Mutations in a minibinder against a DeoR/GlpR family transcription regulator

The target is a DeoR/GlpR family DNA-binding transcription regulator from Trueperella.

Target sequence: MAKATQEERQARIVELIIDHGSLRVDDLADLFGVSVMTLYRDLAALEAHQVIARHRGTVSLLVSSISEAPFAFRLYQETEAKEAVAREAARLVSRYSSIFVDDSSTAYLALDHIGVPESKAFITNASPAAIKIGAGEHQSLTMLGGLFDRALDAYFGPTTNRQVGELAFETALIGAASVKDGSIYHPFSEAALFKREVIARTEVPILAITADKLSRVALHRLADLSDFSYLIIDDTVTDQDLNYLHTLTNVIVANKEGKDNV

Starting binder sequence: MSRAVKLLEVQLNDNKRAEVYLINDPSPLSGDELYLLIAVIERKGGKERQRYYQIPVDEDTTPDQIAGQIKILLAALARRAERS

Structure prediction before any mutation:
Amino acid sequence: MAKATQEERQARIVELIIDHGSLRVDDLADLFGVSVMTLYRDLAALEAHQVIARHRGTVSLLVSSISEAPFAFRLYQETEAKEAVAREAARLVSRYSSIFVDDSSTAYLALDHIGVPESKAFITNASPAAIKIGAGEHQSLTMLGGLFDRALDAYFGPTTNRQVGELAFETALIGAASVKDGSIYHPFSEAALFKREVIARTEVPILAITADKLSRVALHRLADLSDFSYLIIDDTVTDQDLNYLHTLTNVIVANKEGKDNV
Amino acid sequence: MSRAVKLLEVQLNDNKRAEVYLINDPSPLSGDELYLLIAVIERKGGKERQRYYQIPVDEDTTPDQIAGQIKILLAALARRAERS
């Protein structure tokens, strides 16, 4: 136990690069008090495992740290609860002729259940939603463009916001990353800003979330629950939380398929 | 036809765990992307914080490289968790 193992040293190198983003090789050698040759062997091993990349004396991670899960991951989280919420959301929005659909995986799933979709004008800033709508025999699709966010698989920014400002929606399906103290939150400021504008342009804004969002944390305040005409939430919500939510908006509890037969 | 497969879960400390996924991300703009996602989940005071680390996996990435990526990154994340 006199020296750190190669594995221990490599873990410490990666830990440090996670903290700083990128570092110079010379700075790493100084920090660890090892020869440059010893460090080069460690970096070669890390590079061979595709954990790091080296460029002009600088080391960086091939690993991306992200504050919101990718759409593909979110789509497969809480799947039973999301499907229940999605079906209830679809039932509600089917009453309307113009529908905004955001980048949430719940809104994406709701599209499968919307009645008479060919009679609807759909608007979205989300690529997966746009492709699903466009593949069907829909009456119209308006895609809002701008700066593409790869994690959200959607467009945001000043151009996107300006386009929303020229529209008015009967209804909108909006998701959120967290709910705290009567407000909803998102990890990206551009997404929070954009969705706030959509709500302002919507006669009947609908929040559709799974109950796990009540225990999540996110940085940017998006809106108040009272800004929504309806909240659709799955049946894992506690009675205490449900009683509180009812004081703020019209709450619809979505039951998982098969529970309706109790 | 799974698009997300949970590979493993480990406890990093009393309050933090890591979940590792292999994800096939069907992107209509860039084609299908394959990547690892490590979700670091901290539960404290009835609240849950999540942070994600995404590692690309391409057609040239071997199973040994994937195993090495997971081992090294989890060890680094465990060290970071010990500081908290």

All structures and binding effects described here come from calculation, not from experiment.

The first mutant carries A4V in the binder's first strand, where Ala4 rests against target Tyr76. The prediction reads as a probable gain in affinity. Val4 meets the same tyrosine, and its branched side chain probably covers more of the ring than a methyl group can. This mutant becomes the baseline.

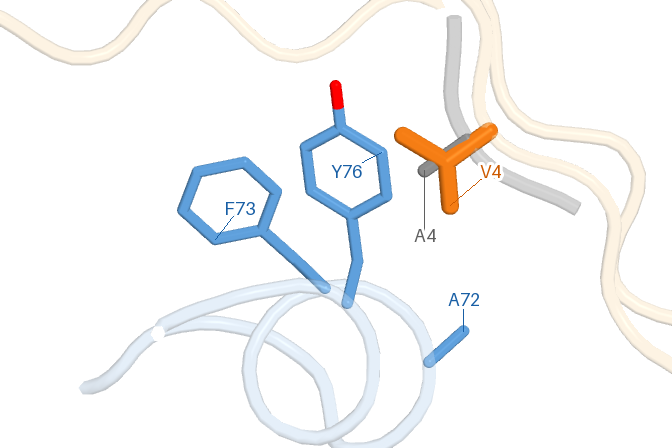
A4V near target Ala72, Phe73 and Tyr76, with the old side chain gray, the new one orange and target residues blue. Here and below, any dashes link polar atoms that lie close in one sampled model; the text goes by what most predictions agree on, which may be fewer bonds.

L29S and I55M alter binder loop residue Leu29, which grazes target Tyr155, and fourth-strand Ile55, which lies against target Val63. With both in place, predicted binding is about the same as for the baseline. Ser29 makes no lasting contact and binder Glu33 loses its salt bridge to target Arg150, while Met55 reaches target Val51 as well as Val63. These changes may offset one another, and neither mutation is kept.

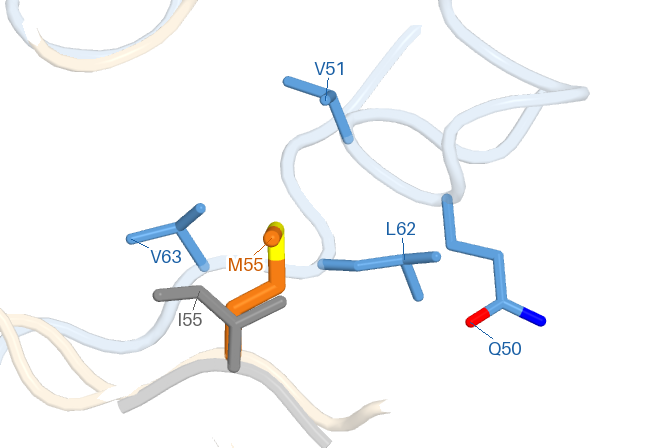
I55M near target Gln50, Val51, Leu62 and Val63.

P28N replaces a binder loop proline that touches target Ile131, and R79M replaces a helix arginine that lies along target Ala11 and Arg12 and pairs with Glu15. Computed binding is unaltered, so the baseline stands. Asn28 loses hold of the target, and the bridge to target Arg150 again lapses. Met79 packs against target Glu8, Ala11, Arg12 and Glu15, perhaps trading a salt bridge for relief from repulsion by Arg12.

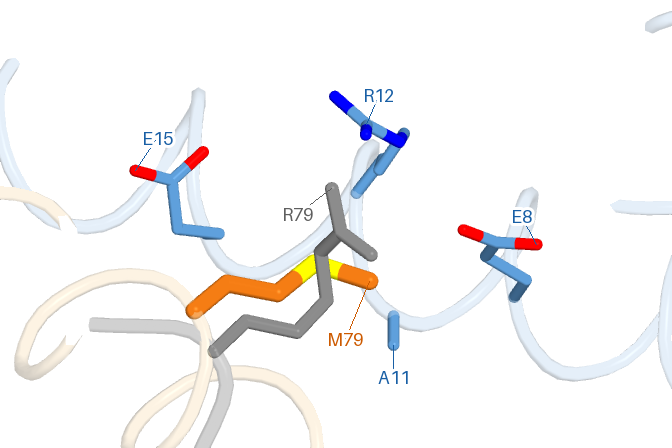
R79M near target Glu8, Ala11, Arg12 and Glu15.

K6Y and A75S change binder Lys6 in the first strand and Ala75 in the helix, which only brush target Tyr76 and Ala11, respectively. Compared with the baseline, the pair produces equivalent predicted binding and is set aside. The new side chains are just as peripheral, which probably explains the lack of effect.

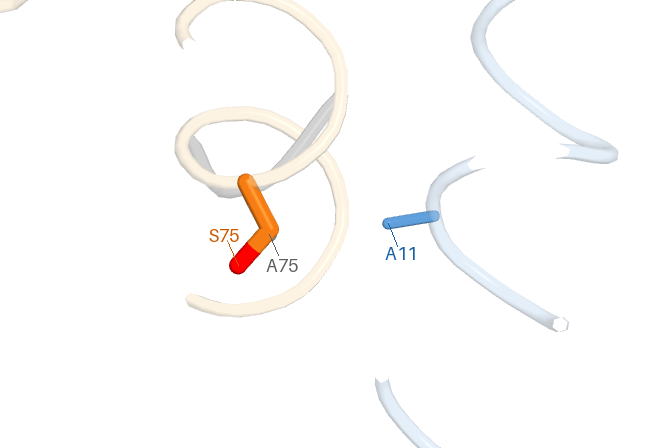
A75S near target Ala11.

Q65L removes a binder helix glutamine that hydrogen bonds to the backbone of target Ala48. Predicted affinity is maintained, and the baseline is unchanged. Leu65 lies against target His49 and Gln50, while binder Thr61 loses its hydrogen bond to that glutamine and binder Ile72 leaves target Val14. The new packing may roughly repay these losses.

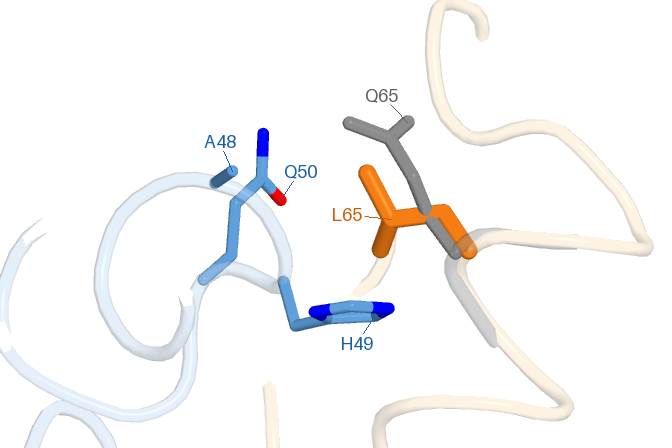
Q65L near target Ala48, His49 and Gln50.

Q69V falls one helical turn later, where binder Gln69 hydrogen bonds to the backbone of target His49 and Gln50 and touches Val51. The calculation suggests no real difference in affinity. Val69 cannot form those bonds but packs against His49 and Val51, so nonpolar contact seems an adequate substitute. The baseline retains Gln69.

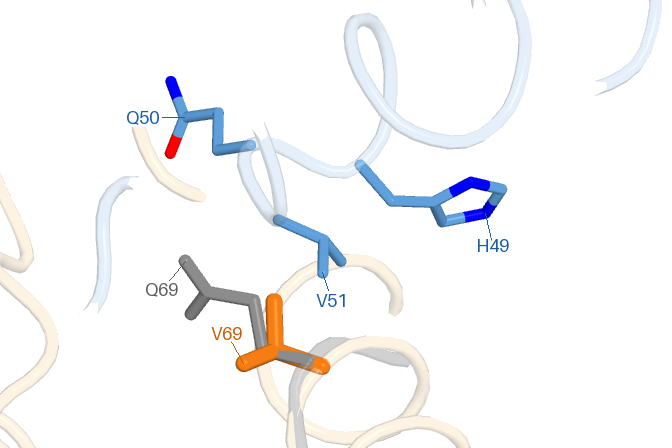
Q69V near target His49, Gln50 and Val51.

The next mutant combines Y52F and D58H. Binder Tyr52, in the fourth strand, pairs backbone to backbone with target Ile66 and packs against Ile66, Glu68, Ala69 and Phe73, while loop residue Asp58 skims target Gln50. With these mutations in place, modelled binding matches the baseline, which stays. Phe52 preserves all of the tyrosine's contacts and His58 remains marginal, suggesting that the hydroxyl is dispensable.

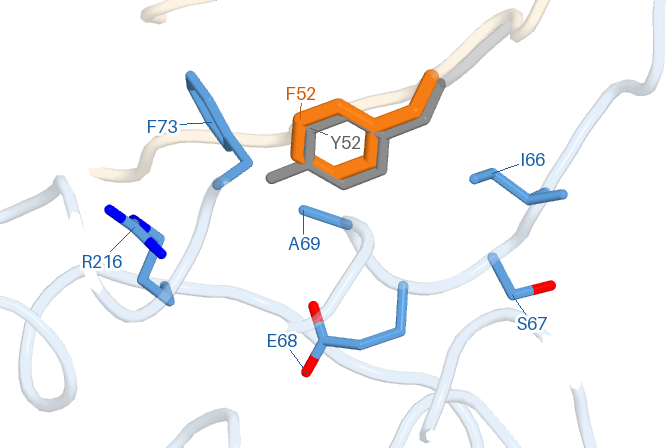
Y52F near target Ile66, Ser67, Glu68, Ala69, Phe73 and Arg216.

I72M alters a binder helix residue seated among target Val14, Leu46, His49 and Val51. Computed binding is unchanged, and the mutation is not adopted. Met72 keeps these partners except Val14, so this largely nonpolar site appears to accept a flexible side chain of similar size.

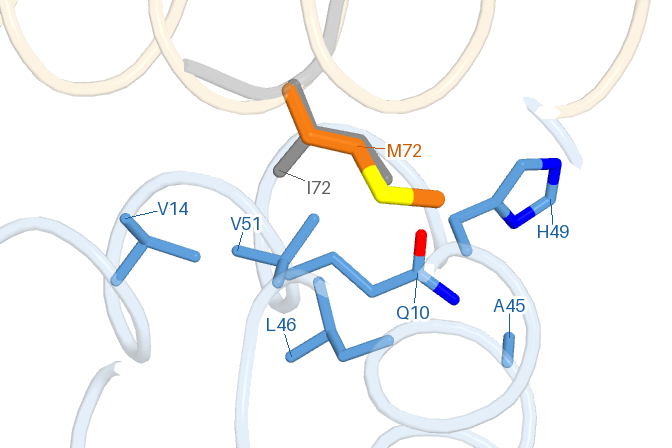
I72M near target Gln10, Val14, Ala45, Leu46, His49 and Val51.

Y21I and R83N replace binder Tyr21, which extends from the second strand to target Phe73 and Tyr76, and helix residue Arg83, which forms salt bridges with target Glu15 and Asp19. Relative to the baseline, they produce looser predicted binding and are discarded. Ile21 reaches only Phe73, binder Ile23 loses that ring, and Asn83 offers just a hydrogen bond to Glu15. Reduced aromatic packing, lost charge pairing or both could be responsible.

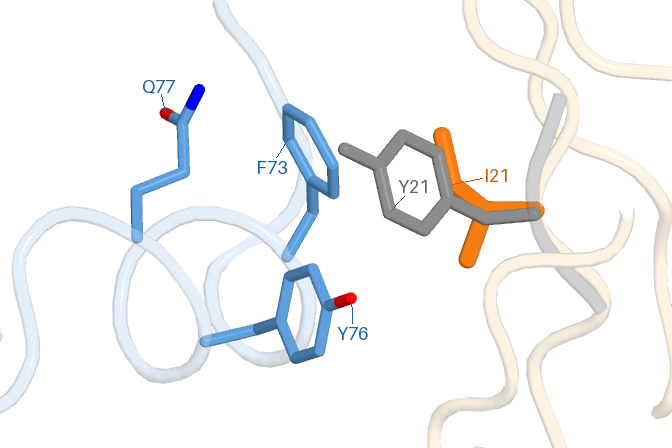
Y21I near target Phe73, Tyr76 and Gln77.

Y52Q and R79K revisit the binder tyrosine that lies across target Ile66, Glu68, Ala69 and Phe73, and the arginine paired with target Glu15. Predicted affinity worsens, and the baseline holds. Gln52 keeps the backbone pairing but packs only against Ile66, and Lys79 switches its salt bridge to target Glu8. Binder Glu48 also loses its backbone bond to target Ser215. Since position 79 tolerated methionine, the missing ring is the likelier cause, although the mutations are not separated.

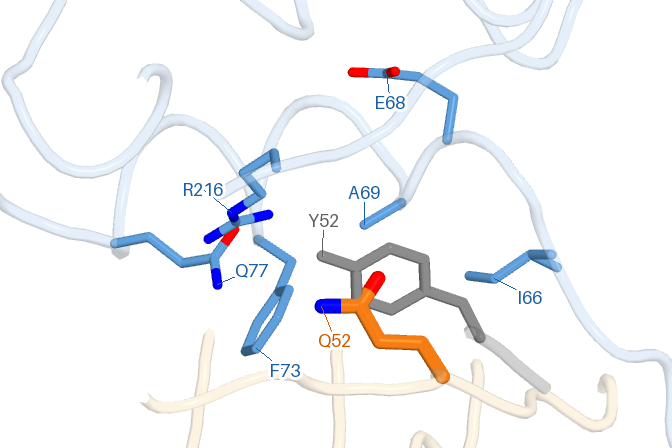
Y52Q near target Ile66, Glu68, Ala69, Phe73, Gln77 and Arg216.

L29W and E33D change binder Leu29, in slight contact with target Tyr155, and third-strand Glu33, paired with target Arg150. The predicted result is probably no real change in affinity, and neither is retained. Trp29 reaches target Phe148, and the shorter Asp33 keeps the salt bridge. With both serine and tryptophan tolerated at position 29, this loop site seems to contribute little.

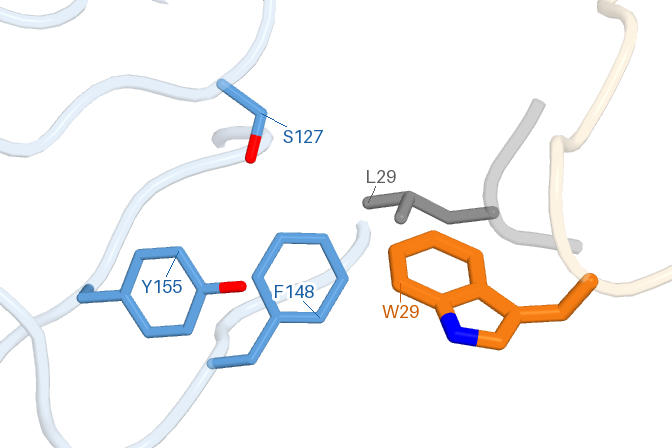
L29W near target Ser127, Phe148 and Tyr155.

D14E alters a binder loop residue with no persistent target contact, and Q54R a fourth-strand residue whose backbone pairs with target Ser64. With both present, binding is expected to be about that of the baseline, which remains. Glu14 stays out of contact, and Arg54 keeps the pairing while adding a hydrogen bond to Ser64. The main chain probably matters more here than the side chain.

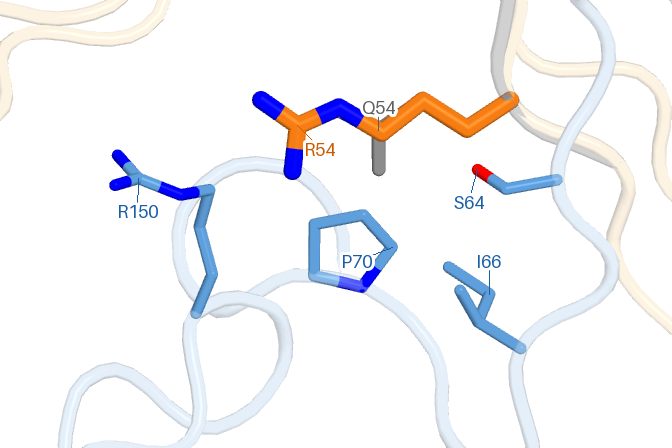
Q54R near target Ser64, Ile66, Pro70 and Arg150.

R79E reverses the charge of the binder residue that touches target Ala11, Arg12 and Glu15. The computed outcome is unaltered binding, and the baseline keeps Arg79. Glu79 packs only against Glu15 and makes no salt bridge. The target presents both charges here, which may explain why neither sign is preferred.

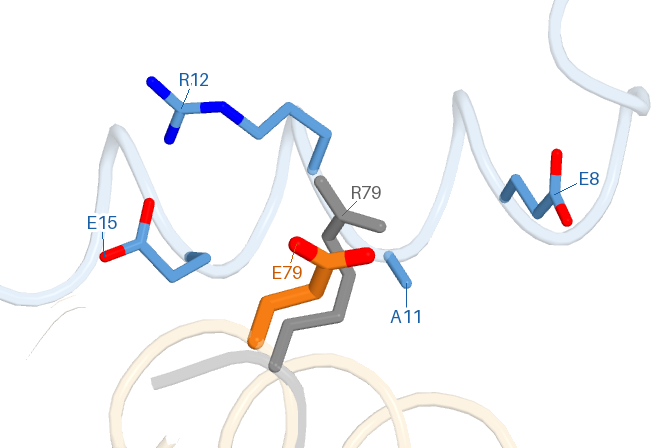
R79E near target Glu8, Ala11, Arg12 and Glu15.

P28V and P56R replace binder prolines, one against target Ile131 and the other, in the fourth strand, at the edge of target Leu62. Against the baseline, they give equivalent modelled binding and are not carried forward. Val28 preserves the nonpolar contact, and Arg56 finds no stable partner, though binder Ile55 now touches Leu62. Neither proline appears essential.

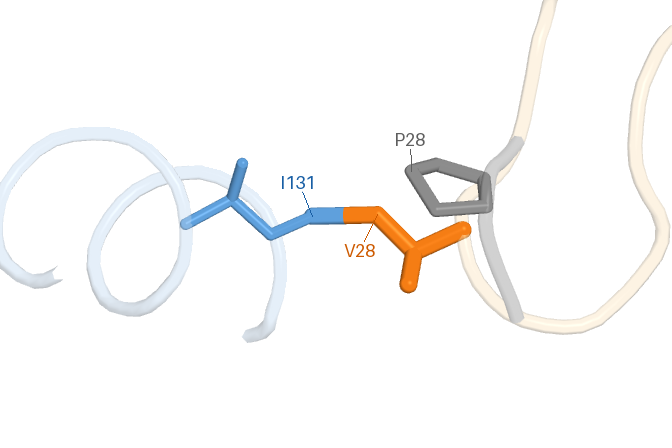
P28V near target Ile131.

Q50H and A76F change the binder's own Gln50, a fourth-strand residue that packs against and hydrogen bonds to target Arg216, and its helix residue Ala76, which faces target Val14 and Glu15. Predicted affinity improves, and this mutant becomes the baseline. His50 keeps both interactions with Arg216, while Phe76 extends to target Ile18. Nearby contacts shift, with binder Ile72 leaving Val14 and binder Tyr52 no longer packing against target Phe73. Fuller coverage of the nonpolar patch on the target helix is a plausible cause, but neither mutation is tested alone.

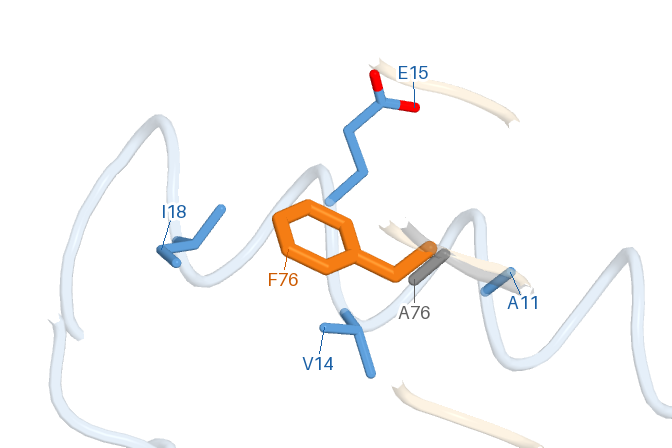
A76F near target Ala11, Val14, Glu15 and Ile18.

Y52S and I72W alter binder Tyr52, now against target Ile66, Glu68 and Ala69, and binder Ile72, against target Leu46, His49 and Val51. The prediction points to a large loss in affinity, and the mutant is dropped. No reliable bound arrangement emerges, so new contacts cannot be assigned. Serine removes the ring and tryptophan may overfill its site, either of which could unseat the binder.

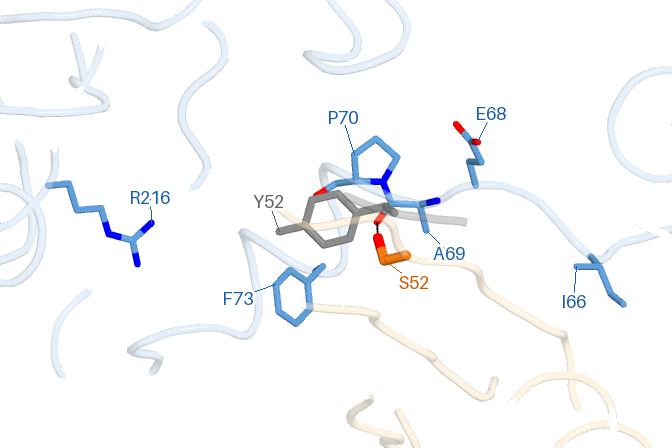
Y52S near target Ile66, Glu68, Ala69, Pro70, Phe73 and Arg216.

The best design overall carries A4V, Q50H and A76F. Its interface is modelled with confidence, and it is predicted to bind far better than the starting design.

Final binder sequence: MSRVVKLLEVQLNDNKRAEVYLINDPSPLSGDELYLLIAVIERKGGKERHRYYQIPVDEDTTPDQIAGQIKILLAFLARRAERS

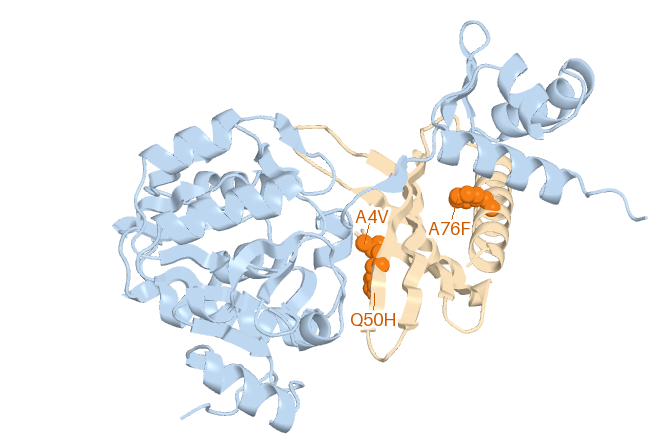
The final complex, with the target pale blue, the binder pale orange and side chains that differ from the start shown as orange spheres.

The predictions favor a binder whose strand pairs through its backbone with target Ser64, Ile66, Ser215 and Val217, with an aromatic ring, tyrosine or phenylalanine, at binder position 52. They also favor nonpolar cover for target Pro70, Phe73 and Tyr76, supplied by binder Val4, Tyr21, Ile23, Tyr35 and Leu37. On the binder helix, position 72 suits a medium-sized hydrophobic residue against target Leu46, His49 and Val51. Phe76 over target Val14 and Ile18 is favored in combination with binder His50 against target Arg216. Binder Arg80 and Arg83 complement target Asp19 and Glu15.

Binder positions 28, 29, 65, 69 and 79 appear permissive, and the substitutions tried there bring no predicted gain. The changes to avoid, each seen only within a double mutant, are a nonaromatic polar residue at position 52, tryptophan at 72, and loss of Tyr21 together with Arg83.